# Designing a nanobody against a Dorea DUF1492 protein

The target was a DUF1492 domain-containing protein from Dorea, and the sequence used may represent a single domain. The site was largely helical, with a hydrophobic patch bordered by charged side chains and loops.

Target sequence: MYEQDYIIRMNNEVIRTMVKLLLNKDTGVPVDISDGAIKGENKKMLDAANGQSGIDNIKKMEEEILTLVDANKEGALEKALVFYGYLNELTEDELLSGNYSHEKIKKGLKMIAERYGILNVIDLIYR

Starting nanobody (VHH): QVQLQESGGGLVQAGGSLRLSCAASERLTDNFIVGWFRQAPGREREFLAQILWASGFTYYAESVKDRTTISRDNAKNTVYLEMNNLNADDTGIYFCAATQIIVGGSVTFKEYWGQGTQVTVSS

Residues are numbered sequentially along each chain, without an antibody numbering scheme. All structures and binding outcomes here are computed predictions, with no measured affinities behind them.

In the starting model, the binder's CDR3 lay across target Glu13, Arg16, Thr17, Lys20, Leu21, Val121, Leu124 and Ile125. CDR2 reached target Tyr116 to Ile118, and the framework met target Lys25. Each round edited the working design, meaning the best so far, and was judged against it.

## Round 1: Y59L

Binder Tyr59, in CDR2, rested against target Lys25 and was replaced by leucine. The edit was predicted to be helpful and entered the working design. Leu59 packed against target Leu22 instead, suggesting that a compact aliphatic group suited this hydrophobic neighbor better than a phenol ring.

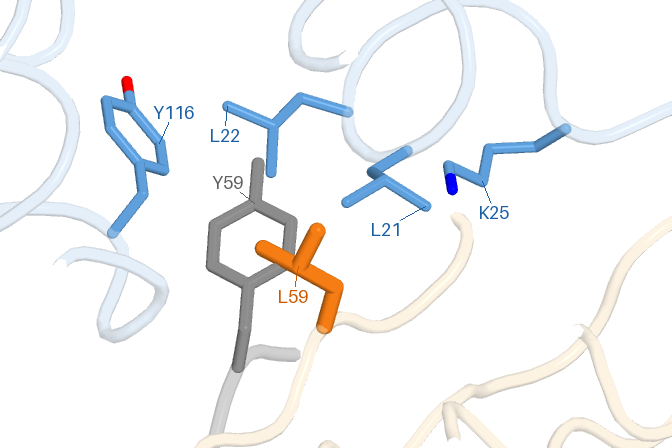
Y59L near target Leu21, Leu22, Lys25 and Tyr116, with the old side chain gray, the new one orange and target residues blue. Here and below, any dashes link polar atoms that lie close in one sampled model; a bond that most other predictions lack is treated as absent in the text.

## Round 2: I101V

In CDR3, Ile101 touched target Leu21 and Val121, and valine shortened it by one carbon. This was expected to enhance affinity, so it was carried forward. Val101 kept both partners. Elsewhere, binder Glu44 gained a hydrogen bond to target Thr27, while binder Leu59 lost contact with Leu22. The smaller side chain may have let the nanobody settle differently.

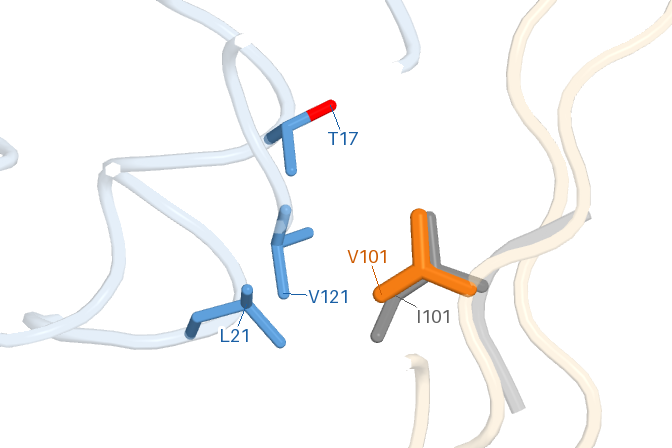
I101V beside target Thr17, Leu21 and Val121.

## Round 3: D30E

Asp30 of CDR1, which only grazed target Val121, was lengthened to glutamate. The prediction was that this was harmless but no improvement, and aspartate stayed. Glu30 brushed target Asn120, Val121 and Leu124, probably too lightly to matter.

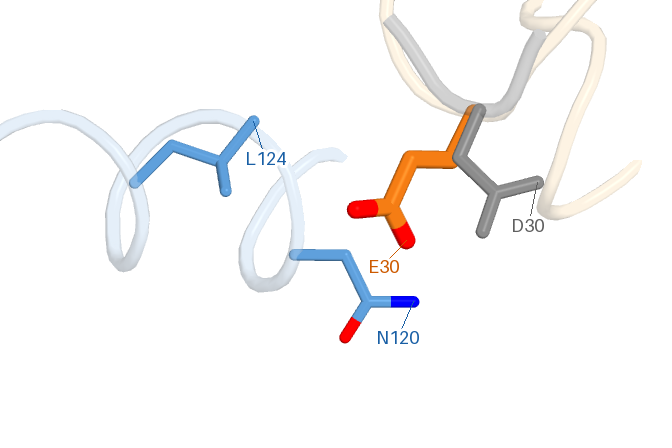
D30E with target Asn120 and Leu124.

## Round 4: V107E

CDR3 residue Val107 hydrogen-bonded through its backbone to target Glu13 and Arg16, and its side chain lay against target Ile125. Glutamate here was predicted to be very harmful and was discarded. No reliable binding pose emerged. A longer, charged side chain plausibly fitted poorly against Ile125, and Glu13 may have repelled it.

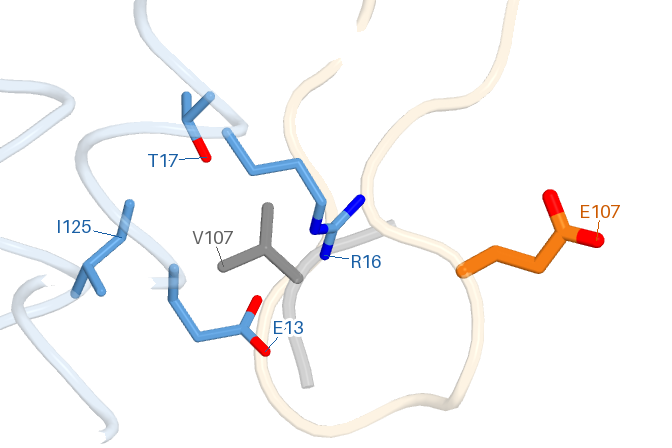
V107E superimposed on the earlier design's pose, with target Glu13, Arg16, Thr17 and Ile125.

## Round 5: L59F

Phenylalanine replaced binder Leu59, which by now leaned on target Tyr116. Affinity was expected to fall, and leucine was retained. Phe59 only skimmed target Leu22, and the hydrogen bond from binder Glu44 to target Thr27 disappeared. Since leucine had outperformed both tyrosine and phenylalanine, the ring's shape seemed a likelier problem than the tyrosine hydroxyl.

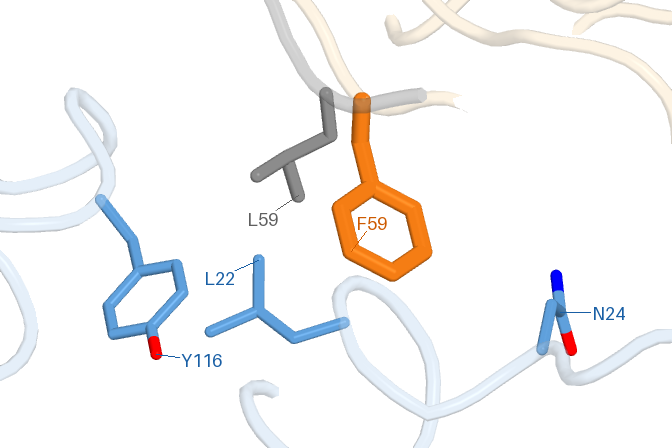
L59F among target Leu22, Asn24 and Tyr116.

## Round 6: V107K

Binder Val107, with its backbone bonds to target Glu13 and Arg16 and its contact with Ile125, was changed to lysine. The edit was expected to reduce affinity sharply and was dropped. The complex could not be modelled with confidence. As both charges had fared badly, the cause was probably added length or lost hydrophobic packing, more than the sign of the charge.

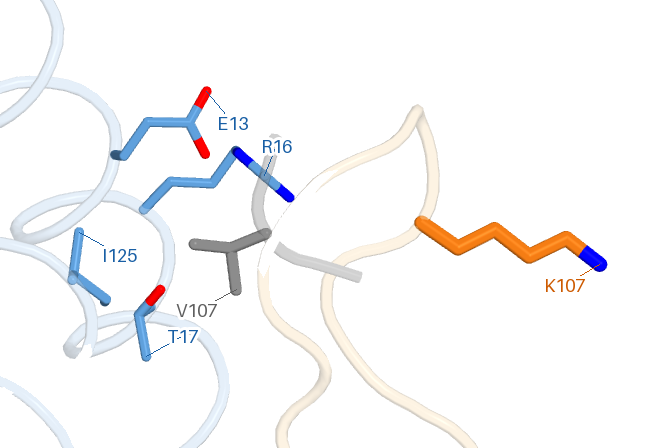
V107K overlaid on the earlier design's pose, near target Glu13, Arg16, Thr17 and Ile125.

## Round 7: F57T

The ring of CDR2 residue Phe57 covered target Arg115, Tyr116 and Gly117. Exchanging it for threonine was predicted to be harmful, so phenylalanine remained. Thr57 reached only Gly117, and binder Leu59 lost its contact with Tyr116. A broad ring apparently covered this stretch in a way that a small polar side chain could not.

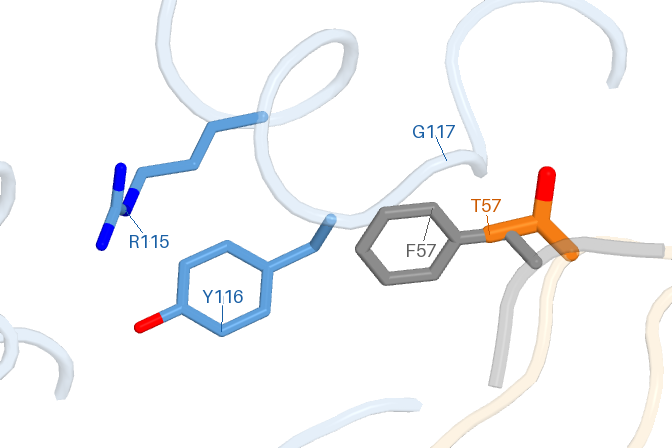
F57T against target Arg115, Tyr116 and Gly117.

## Round 8: F109D

Phe109 in CDR3 lay on target Thr17 and Lys20 and was changed to aspartate. A large loss of affinity was predicted, and the edit was set aside. Asp109 touched Lys20 and formed a salt bridge with it, but Thr17 was no longer contacted and the nanobody adopted a different pose. An exposed ion pair competes with water, and this one probably could not repay the loss of the ring's packing.

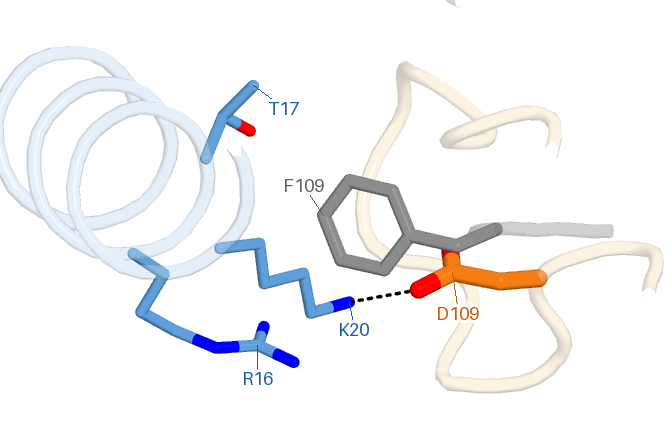
F109D with target Arg16, Thr17 and Lys20.

## Round 9: L52I

Leu52, in CDR2, packed against target Ile118 and was swapped for its isomer, isoleucine. The swap was predicted to be helpful and joined Y59L and I101V in the working design. Ile52 still met Ile118, and binder Ser55 gained a contact with target Gly117. Branching nearer the backbone may have seated the loop more snugly.

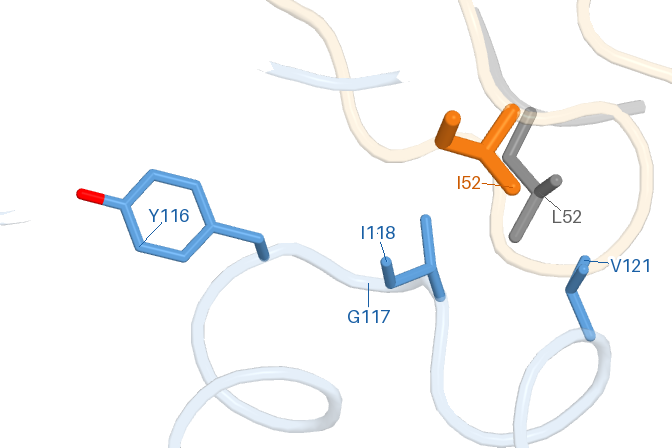
L52I beside target Tyr116, Gly117, Ile118 and Val121.

## Round 10: V107Y

Binder Val107 now packed against target Glu13 as well as Ile125, while retaining its backbone bonds to Glu13 and Arg16. Tyrosine in its place was expected to reduce affinity greatly and was not adopted. Tyr107 still touched Glu13 and Ile125, but the backbone hydrogen bonds were gone. The bulky ring probably pushed the main chain away from its partners.

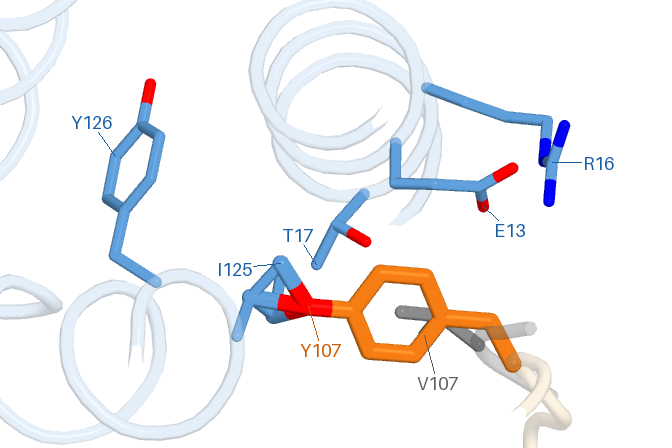
V107Y near target Glu13, Arg16, Thr17, Ile125 and Tyr126.

## Round 11: V107F

Phenylalanine was tried in place of the same binder valine, which met target Glu13, Arg16 and Ile125. It was predicted to be severely harmful, and valine stayed. The model gave no trustworthy pose, so hydrophobicity alone was apparently insufficient. Every replacement tried here was larger than valine, which suggested that space was tight.

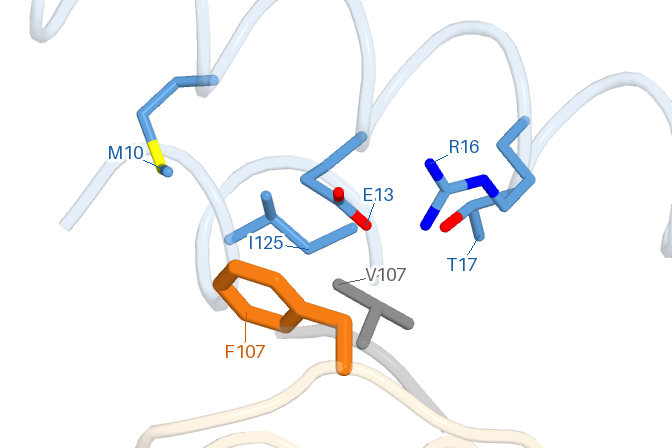
V107F placed on the earlier design's pose, with target Met10, Glu13, Arg16, Thr17 and Ile125.

## Round 12: S106K

The neighboring CDR3 residue, Ser106, made only glancing contact with target Glu13. Lysine was expected to leave affinity about the same and was not kept. Lys106 remained just as marginal and formed no salt bridge with Glu13, perhaps because it stayed mostly in solvent.

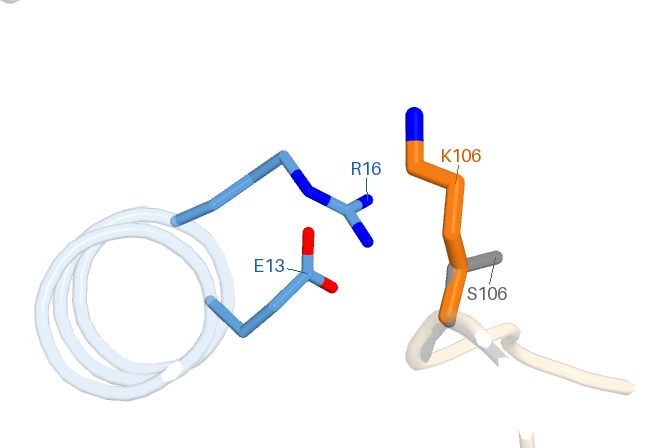
S106K with target Glu13 and Arg16.

## Round 13: D30G

Glycine removed the side chain of binder Asp30, which lay at the fringe of target Val121. This was predicted to be harmless, with no gain, and the working design was unchanged. Gly30 kept the faint contact, implying that the carboxylate had contributed little.

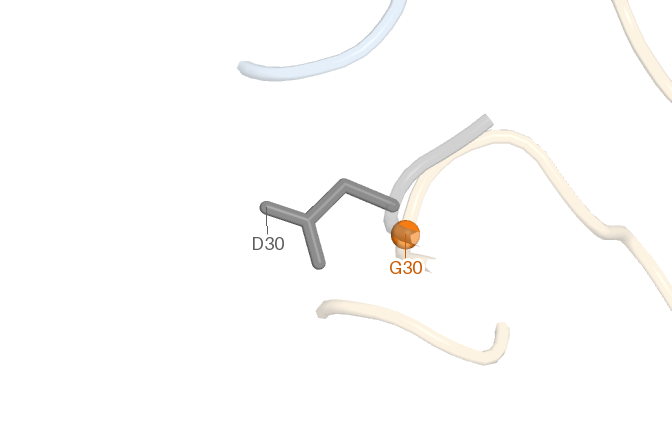
D30G, with no target residue close enough to be drawn.

## Round 14: F109Q

Binder Phe109, resting on target Thr17 and Lys20, was replaced by glutamine. The edit was expected to reduce affinity and was rejected. Gln109 touched only Lys20, and binder Val107 lost its backbone hydrogen bond to target Glu13. The predicted cost was smaller than with aspartate, but both results suggested that the ring covered Thr17 and helped position the loop.

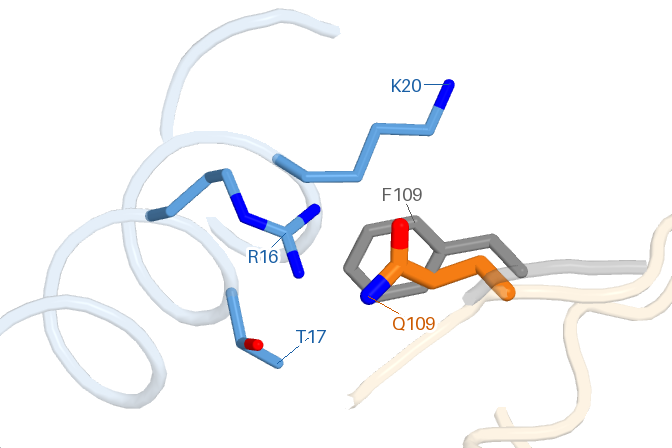
F109Q beside target Arg16, Thr17 and Lys20.

## Round 15: D30M

Methionine took the place of binder Asp30, whose contact with target Val121 was slight. Predicted affinity was essentially unchanged, so aspartate remained. Met30 packed against target Asn120 and Leu124, and the contacts did not explain why this brought no benefit.

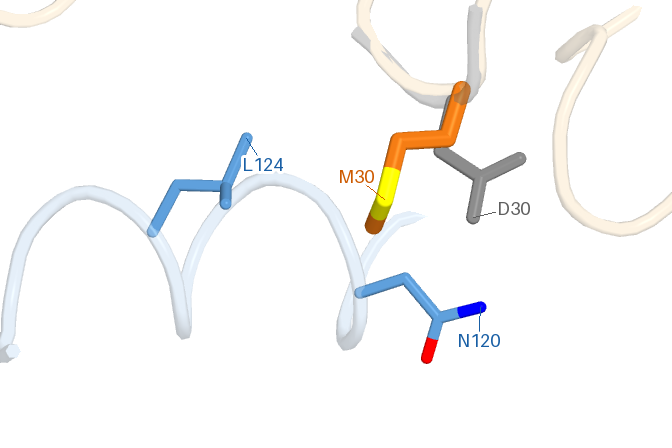
D30M with target Asn120 and Leu124.

## The final design: L52I/Y59L/I101V

The best design overall carried these conservative edits and was predicted to bind far better than the starting nanobody, with a confidently modelled interface.

Final sequence: QVQLQESGGGLVQAGGSLRLSCAASERLTDNFIVGWFRQAPGREREFLAQIIWASGFTLYAESVKDRTTISRDNAKNTVYLEMNNLNADDTGIYFCAATQVIVGGSVTFKEYWGQGTQVTVSS

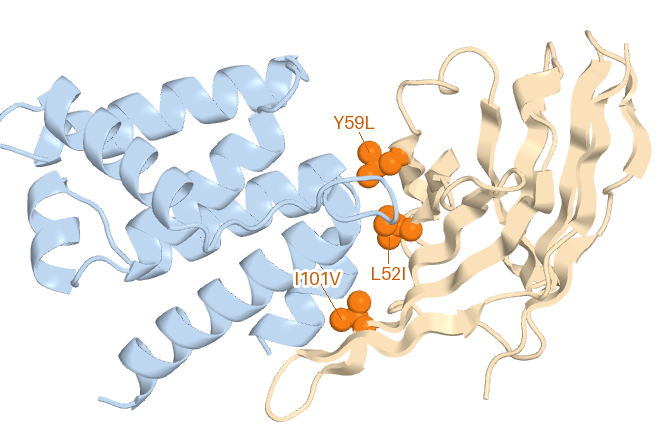
The whole final complex, with the target pale blue, the binder pale orange and side chains that differ from the start as orange spheres.

## What this target wants from a binder

The predictions favored closely fitted aliphatic side chains over the hydrophobic patch: binder Ile52 on target Ile118, Leu59 on Leu22 and Tyr116, and Val101 on Leu21 and Val121. They also favored the binder's aromatic Phe57 across target Arg115 to Gly117, and Phe109 on Thr17 and Lys20. Binder position 107 was especially sensitive and did best with the small, branched valine, which touched target Ile125 while its backbone bonded to Glu13 and Arg16.

Other modelled contacts went untested by edits. These included binder Ile33 on target Leu21, Phe47 on Lys25, Val103 on Leu124 and Ile125, and the salt bridge from Glu111 to Lys20. Binder Gln50, Ser55 and Gly105 formed hydrogen bonds with target Leu21, Gly117 and Arg9, respectively.

Binder positions 30 and 106 tolerated the edits tried but offered no predicted gain. The predictions argued against rings at binder position 59, a small polar residue at 57, polar or acidic replacements at 109, and above all charged or bulky side chains at 107.